# Fitting a minibinder to a tyrosine-rich TPR surface

The chemical problem at this site was its mixed character. Tyrosines and methionines offered broad nonpolar surfaces, but tyrosine hydroxyls and nearby arginines also needed polar partners or access to water. A binder had to cover the former without stranding the latter.

The target was a TPR_REGION domain-containing protein from Strongyloidea, possibly just one domain of it. All structures and binding outcomes here were computational predictions, with no assay behind them.

Target sequence: MILTQVAACCNHLHGNYYGLRRENEQAIRFFQRALRLNPGVASIWVLIGHEFMELKNNAAACMSYRKAIEIDPQDYRGWYGLGQMYDIIKMPTYSLYYYQQAHLCKPQDSRMLVALGGVYQKMGRLRYAEKCFISAFKYGDVEGIALWMLGK

Starting binder, 89 residues: DDDDDDDDEDDLNEYILEKPQSQAKMLKELAAAGNDKAKMLEIIAKHRKKQAKRTAKFNKKLKKKGLPPVEDEELPPEFVIRLAKWFLQ

The two are predicted to dock like this:
């Protein structure tokens, strides 16, 4: 058991190492080994999702983020990852749903509100976008807010 | 304090909520079709028609309120087929 936990940590760290080197397939292999040894770590599924996004494998990224949410629905990163994925494939109403779920996980994180505002802006819902950006400003000083205000 | 935005947000959220449910139903049907390409395309076309009707109905509601319409979104067929192979029910 202790040896299994050490092996899981080692594979997790190797995955991080290869991820930083942008060796996506190798990073995924080590993350998958870490999951076999310790299957309850939602953050590793998030990391696998990020690697698949870099490989432009949207279906595998989607499944990875869904697994992360299944393990820990209170971790915003799985929800946020799905929001980004649907935004990239130009599905703003799907992206909006998942960014809203990420926002519920961290209501005072300006990054979630900026992401929501950006999607509302793409949908032409400028009043909702404005509300999101104003709220994001209240919770932090974000350069995107200043740029957005200048565009008004 | 008469804010029309609150009412519109509730309507939009209701419309958005149905999208993951509709996607899940389509994925189950695609998984059941196996490798029958003709049946897979028929399933995709059926769900696209359903989504277009849903979007048109919602856009009529928005027009009555003087609000801009939402675009009808189509999931790429290769994306849904790949996801169906991964997503077992």
């Amino acid at each position: 058991m202790i040896l299994t936990q050490v092996a899981a940590c080692c594979n997790h760290l190797h995955g991080n190492y290869y991820g930083l080197r942008r060796e996506n397939e190798q990073a995924i292999r080590f993350f998958q080994r870490a999951l076999r040894l310790n299957p309850g770590v939602a953050s590793i599924w998030v990391l696998i999702g990020h690697e698949f996004m870099e490989l432009k494998n949207n279906a595998a990224a989607c499944m990875s983020y869904r697994k992360a949410i299944e393990i820990d629905p209170q971790d915003y990163r799985g929800w946020y990852g799905l929001g980004q994925m649907y935004d990239i494939i130009k599905m703003p109403t799907y992206s909006l749903y998942y960014y809203q779920q990420a926002h519920l996980c961290k209501p005072q994180d300006s990054r979630m509100l900026v992401a929501l505002g950006g999607v509302y802006q793409k949908m032409g819902r400028l009043r909702y976008a404005e509300k999101c950006f104003i709220s994001a400003f209240k919770y932090g000083d974000v350069e995107g807010i200043a740029l957005w205000m200048l565009g008004k | 304090d008469d804010d029309d935005d609150d009412d519109d947000e509730d309507d939009l959220n209701e419309y958005i909520l149905e999208k993951p449910q509709s996607q899940a139903k389509m994925l189950k049907e695609l998984a059941a079709a196996g490798n029958d390409k003709a049946k897979m395309l028929e399933i995709i076309a059926k769900h696209r028609k359903k989504q277009a009707k849903r979007t048109a109905k919602f856009n009529k509601k928005l027009k009555k309120k003087g609000l801009p319409p939402v675009e009808d979104e189509e999931l790429p067929p290769e994306f849904v087929i790949r996801l169906a192979k991964w997503f077992l029910q």

The binder's helix 1 initially ran from the target's R127 and Y128 past Y97 to R66. A long binder loop crossed the target's M91 and T93, and helix 3 lay against the target's A59, C62 and M63. A script chose the mutations, and each trial was built on and compared with the baseline, meaning the best design up to that point.

## Helix 3 and the start of helix 1

Trial 1 tested L12F, and the variant was predicted to bind more weakly than the baseline. The binder's L12, in helix 1, had nestled among the target's L96, Y120 and Y128. With phenylalanine, the binder could not be placed reliably, so there were no new contacts to read. Both side chains were hydrophobic, which suggested a problem of shape: a rigid ring may not have fitted the space that suited leucine.

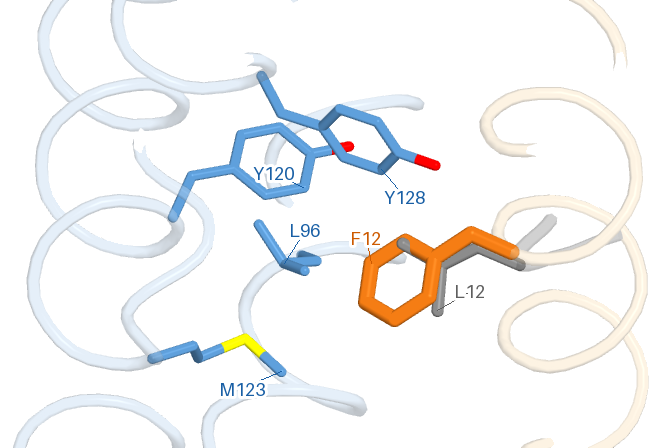
L12F beside the target's L96, Y120, M123 and Y128, with the old side chain gray, the new one orange and target residues blue. Each close-up shows one of several predicted models, with close polar atoms joined by dashes; the discussion ignores those that don't recur across predictions.

Trial 2 checked L83I in silico, and it looked like a downgrade. Leucine at this helix 3 position had rested against the target's C62 and M63, whereas the variant had no dependable binding geometry. Isoleucine kept the volume but moved the branch next to the backbone, which could have spoiled the fit or made the helix less stable.

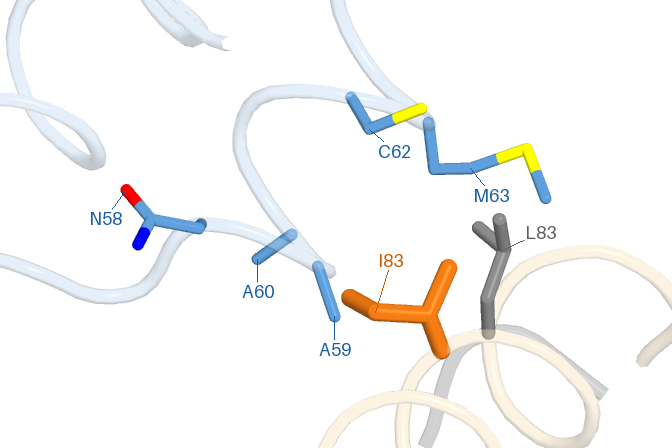
L83I, laid onto the earlier design's pose, with the target's N58, A59, A60, C62 and M63.

For trial 3, D5L with P68F, predicted binding deteriorated sharply. The binder's D5 had formed a salt bridge with the target's R127 and a backbone hydrogen bond with Y128, while P68, in the loop, had only grazed the target's G124. The variant's position was uncertain. It had lost both a charge and a proline's restraint on the loop, and the damage could not be assigned to either.

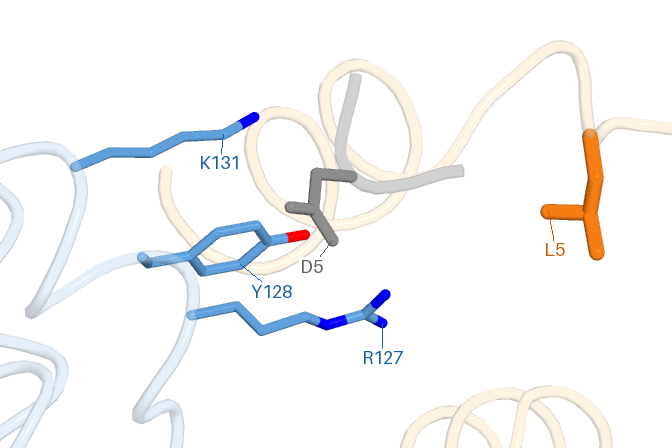
D5L, laid onto the earlier design's pose, with the target's R127, Y128 and K131.

In trial 4, D5N with P69F likely disfavored complex formation, and by a wide margin. Asparagine kept roughly the shape of the binder's D5 without its charge, and P69 had made no lasting contact with the target. Again no trustworthy complex emerged. As in trial 3, a loop proline had become phenylalanine, so an altered loop was as plausible a cause as the change facing the target's R127.

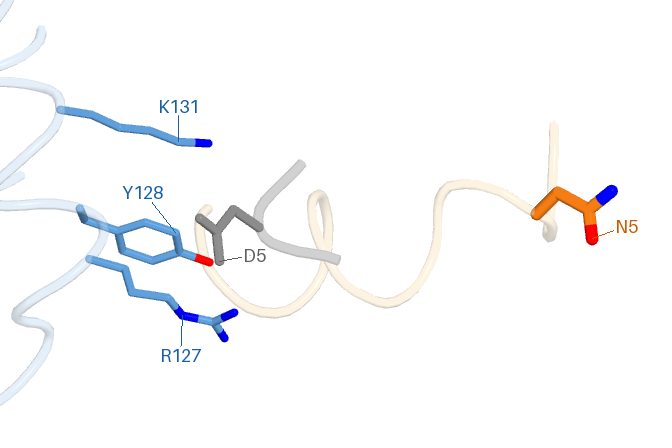
D5N, laid onto the earlier design's pose, with the target's R127, Y128 and K131.

When the binder took on L83M in trial 5, the predicted result was a loss of binding. Leucine's contacts with the target's C62 and M63 gave way to an unsettled placement. Methionine was unbranched and comfortable in helices, so isoleucine's branching could not explain both results. A better inference was that this spot preferred leucine's particular shape. The starting design remained the baseline.

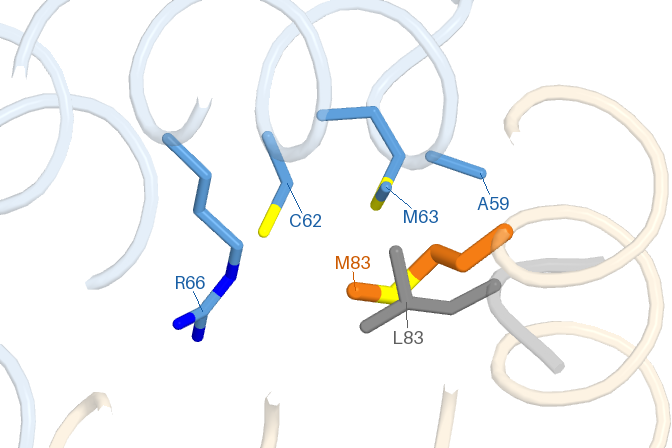
L83M with the target's A59, C62, M63 and R66.

## Helix 1 and the long loop

In trial 6, Q23T, L67E and R82M together left the binder's predicted affinity about where it was. In helix 1, Q23 had hydrogen-bonded to the target's R66 and Y86; the shorter threonine bonded to Y94 instead. In the loop, L67 had brushed the target's R125, and glutamate formed salt bridges with R125 and R127. In helix 3, methionine touched the target's A59 as arginine had.

Elsewhere, the binder's D5 lost some of its hold on the target's R127 and Y128, and K19 lost its hydrogen bond to the target's T93. Gains and losses may have canceled, and the mutations were not kept.

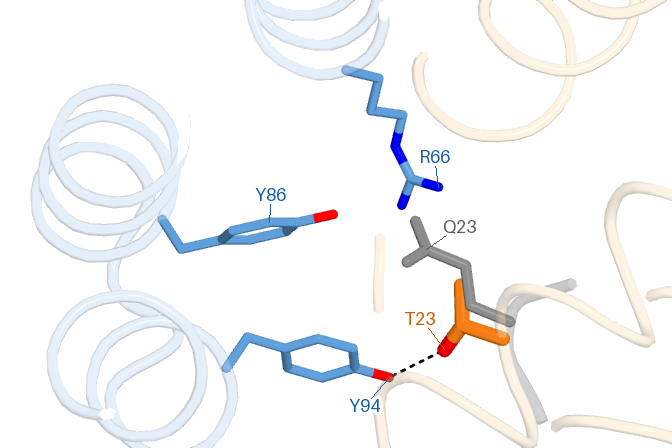
Q23T with the target's R66, Y86 and Y94.

Trial 7 combined E9L, I16P and L75A, and the variant was expected to bind on par with the baseline. Leucine at position 9 still leaned on the target's Y128 but lacked E9's backbone hydrogen bond. Proline at 16 gave up isoleucine's contacts with the target's L96 and Y97, and alanine at loop position 75 kept M91 but no longer reached Y94.

The binder's K19 also let go of the target's T93, while its L12, L17 and F79 picked up the target's R125, Y94 and I89, respectively. That rearrangement may have compensated, even with a helix-disrupting proline present. The baseline stayed.

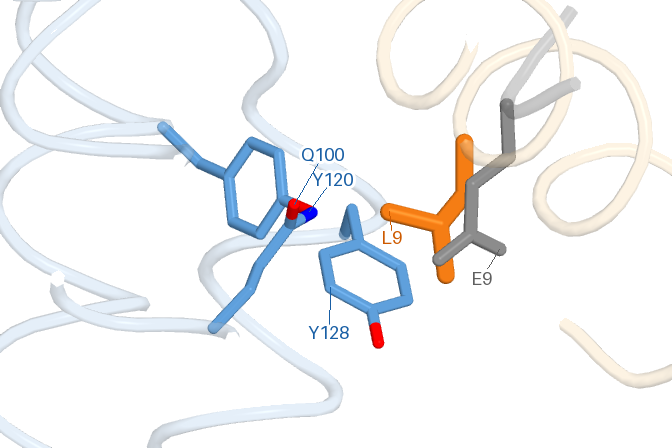
E9L with the target's Q100, Y120 and Y128.

Checked in silico in trial 8, E74F looked like an upgrade and became the baseline. This loop position only skimmed the target's M91, before and after. The one new contact lay elsewhere, between the binder's L62 and the target's R125. An effect on loop conformation was possible, but the contacts did not really explain the gain.

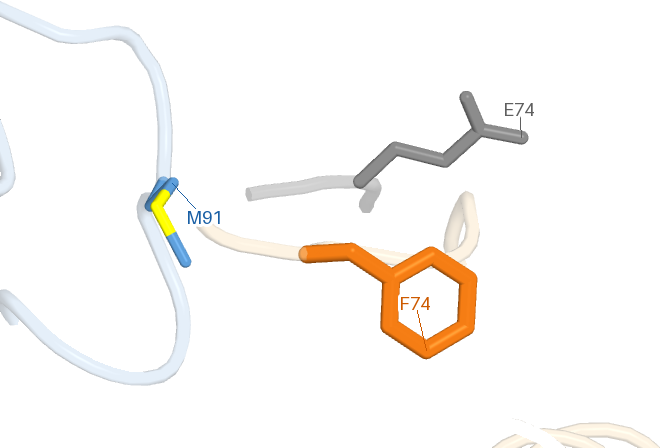
E74F with the target's M91.

For trial 9, Y15H with P20V, predicted binding improved, and both were carried forward. The binder's Y15 had touched the target's T93, whereas histidine made no steady contact. P20 had met only the target's Y97, and valine reached both Y94 and Y97. The binder's D5, Q23 and V70 gained contact with the target's Y128, Y94 and T93, respectively, while L62 left R125.

Valine plausibly helped by offering methyl groups to the rings and restoring a backbone NH to helix 1, although the pairing left its share of the credit unknown.

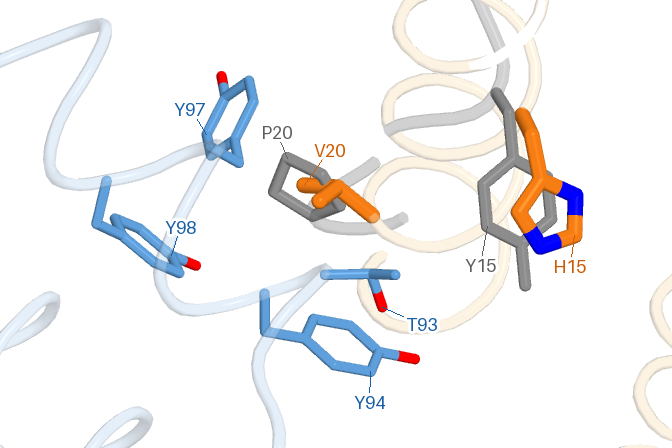
P20V and Y15H with the target's T93, Y94, Y97 and Y98.

## Around the target's M91, Y94 and Y128

In trial 10, D5E, E73R and F79R likely disfavored complex formation severely. The binder's loop residue E73 had lain against the target's M91, T93 and Y94, hydrogen-bonding to both the backbone and side chain of T93. F79, in helix 3, had covered the target's N58, A59, C62 and M85. The variant found no convincing docked position.

The change at position 5 merely lengthened the acid facing the target's R127. The arginines were likelier culprits, one replacing a hydrogen-bond acceptor and the other putting charge on a largely nonpolar patch, but no mutation was isolated.

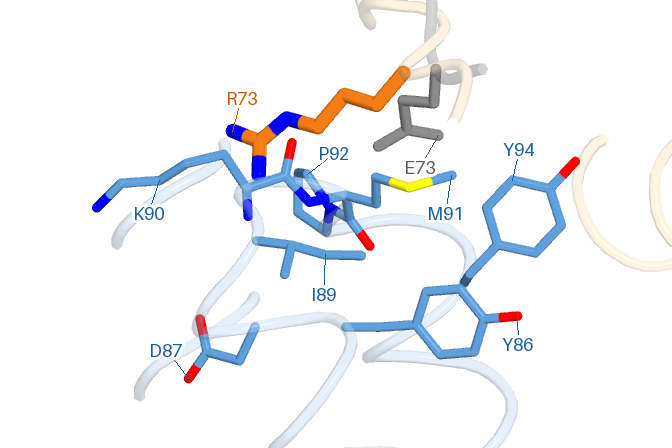
E73R, laid onto the earlier design's pose, with the target's Y86, D87, I89, K90, M91, P92 and Y94.

When the binder took on E9Q in trial 11, the modelled result was essentially no change in binding. Glutamine preserved glutamate's contact and backbone hydrogen bond with the target's Y128 and added a hydrogen bond to Y120. The charge seemed dispensable, and the extra bond brought no evident benefit. E9 stayed.

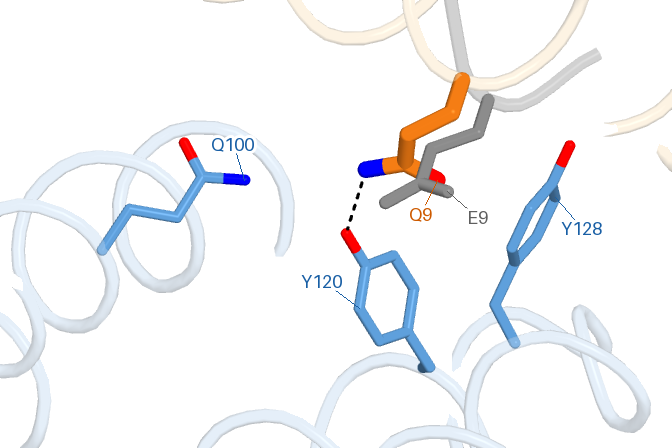
E9Q with the target's Q100, Y120 and Y128.

In trial 12, V20T greatly decreased the binder's predicted affinity. Valine had touched the target's Y94 and Y97, but threonine retained only Y97. The binder's K19 and V70 lost interactions with the target's T93, and P68 drifted from G124, though the binder's Q51 gained a hydrogen bond to Y94.

This single mutation traded a methyl for a hydroxyl with little change in size. The likely lesson was that the space between these rings favored nonpolar carbon, since a hydroxyl would have had to shed water to sit there. V20 was retained.

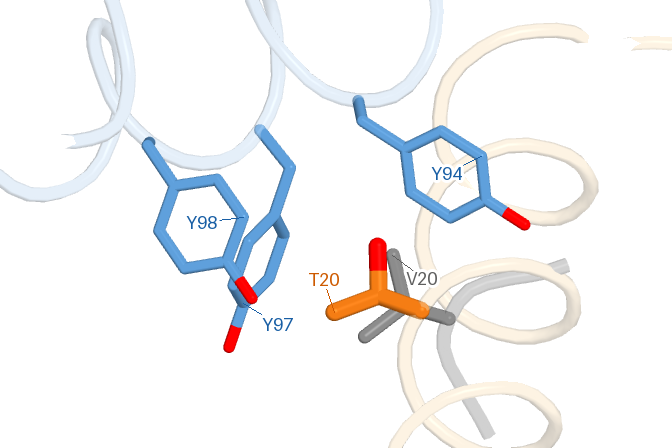
V20T with the target's Y94, Y97 and Y98.

The D5V variant of trial 13 was predicted to bind about as well as the baseline and was not adopted. Valine gave up the salt bridge to the target's R127 but still touched R127 and Y128 and kept the backbone hydrogen bond. The binder's V70 lost contact with the target's T93. Because D5V came alone, it suggested that the charge was optional, shifting suspicion in trials 3 and 4 toward the proline replacements without proving them responsible.

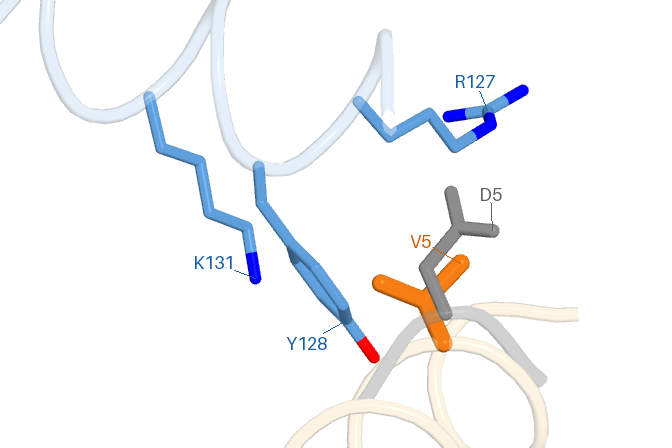
D5V with the target's R127, Y128 and K131.

## From the target's R66 across to Y120

Trial 14 checked A24D in silico, and it looked like an upgrade. Alanine at this helix 1 position had made no sustained contact, while aspartate formed a salt bridge with the target's R66. The binder's Q23 also settled against the target's Y86, Q51 hydrogen-bonded to Y94, and P76 met I89. The binder's P68, V70 and L83 lost contact with the target's G124, T93 and C62, respectively.

Giving the arginine a charged partner, from a position that had been idle, was the simplest explanation. D24 joined the baseline.

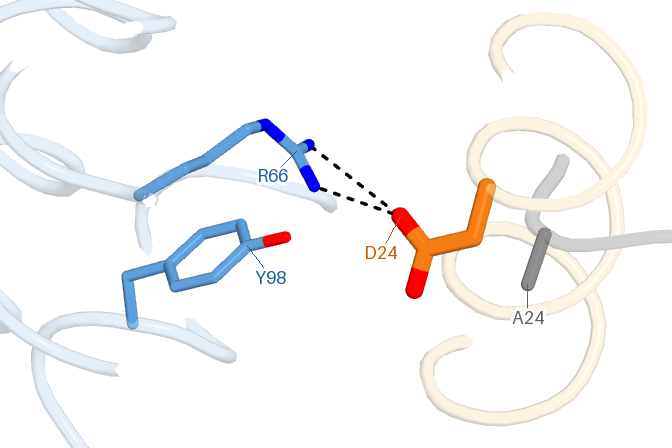
A24D with the target's R66 and Y98.

For trial 15, I16A, K19M and F74E, predicted binding improved, and all three were kept. The binder's I16 had touched the target's T93, L96 and Y97, while alanine reached only T93. Methionine at 19 held lysine's contacts with the target's T93 and Y94 without the charge, and position 74, back to glutamate, still just skirted M91. The binder's L12 gained the target's L96 and V20 gained Y98, while R82 lost a hydrogen bond to the backbone of the target's K56.

A smaller residue at 16 and a neutral one at 19 may have let helix 1 seat better, but their effects could not be separated. The phenylalanine from trial 8 was evidently not required in this setting.

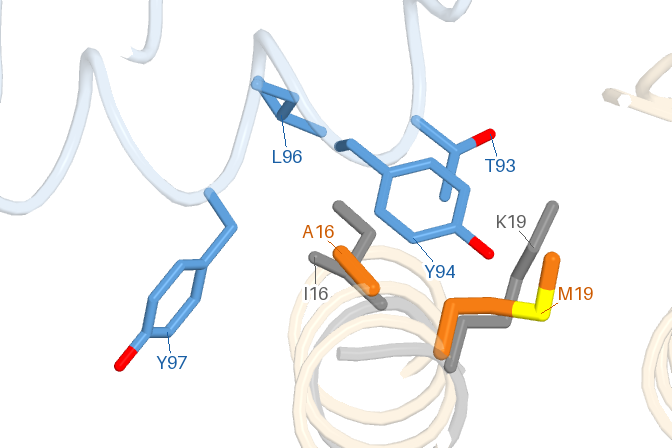
I16A and K19M with the target's T93, Y94, L96 and Y97.

In trial 16, E9Q with T55V likely left complex formation unaffected. By then the binder's E9 already hydrogen-bonded to the target's Y120 as well as Y128, and glutamine merely added some packing against Y120. Position 55, in helix 2, stayed clear of the target with either residue. The result echoed trial 11, and neither mutation was kept.

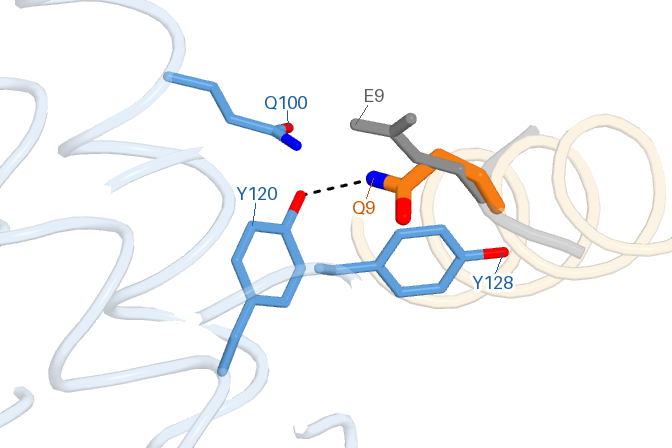
E9Q with the target's Q100, Y120 and Y128.

When the binder took on W86L and F87E in trial 17, the prediction was no appreciable change in binding. At the end of helix 3, leucine kept tryptophan's contacts with the target's A60 and M63 and added A59. Glutamate kept phenylalanine's contact with M63 and formed a salt bridge with R66.

Farther off, the binder's D8 engaged the target's R125 and Y128, L12 traded L96 and M123 for Y128, and L27 lost R66. The aromatic rings seemed replaceable as a pair, but with no net gain the baseline stood.

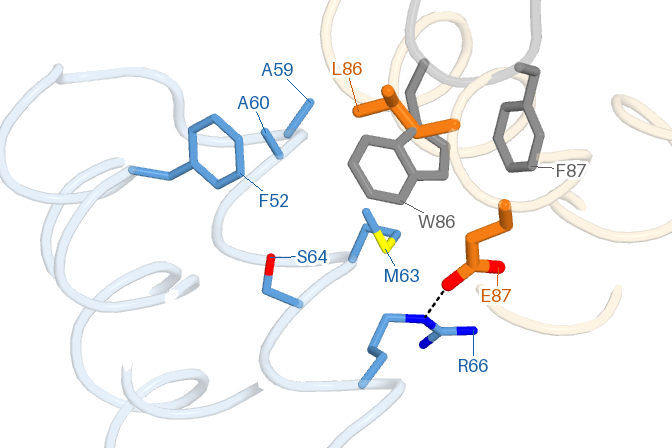
W86L and F87E with the target's F52, A59, A60, M63, S64 and R66.

## The whole interface

The best design came from trial 15 and carried Y15H, I16A, K19M, P20V and A24D, with position 74 back at its original glutamate. It was predicted to bind far better than the start, and its interface was modelled with confidence.

Final binder: DDDDDDDDEDDLNEHALEMVQSQDKMLKELAAAGNDKAKMLEIIAKHRKKQAKRTAKFNKKLKKKGLPPVEDEELPPEFVIRLAKWFLQ

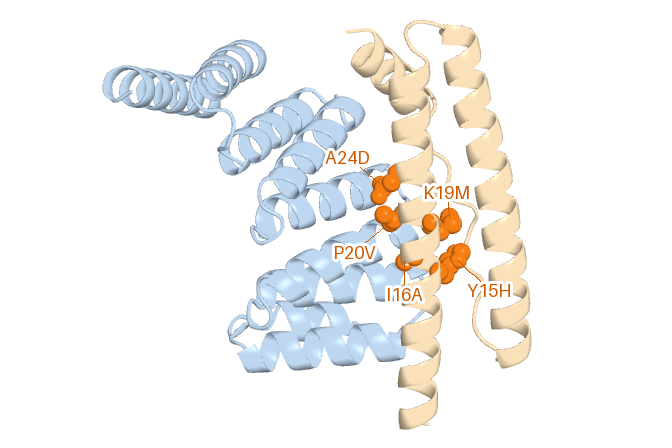
The final complex, with the target pale blue, the binder pale orange and side chains that differ from the start as orange spheres.

For this target, the predictions favored a nonpolar face on helix 1 with polar partners at its edges. The best-supported choices were valine at binder position 20, against the target's Y94, Y97 and Y98, and aspartate at 24, opposite R66. Leucine was preferred at 12, by the target's L96 and Y120, and at 83, on M63. Alanine at 16 and methionine at 19 suited the surface around the target's T93, though they were tested only in combination. The binder's E73, bonded to T93, and F79, covering the patch around the target's C62 and M85, looked worth preserving on similarly shared evidence.

Binder positions 5, 9, 86 and 87 appeared more forgiving, and a new salt bridge or hydrogen bond did not always improve predicted binding. The predictions argued against a hydroxyl at 20, phenylalanine at 12, and isoleucine or methionine at 83. Less conclusively, they also disfavored arginines at 73 and 79 and phenylalanine in place of the loop prolines at 68 and 69.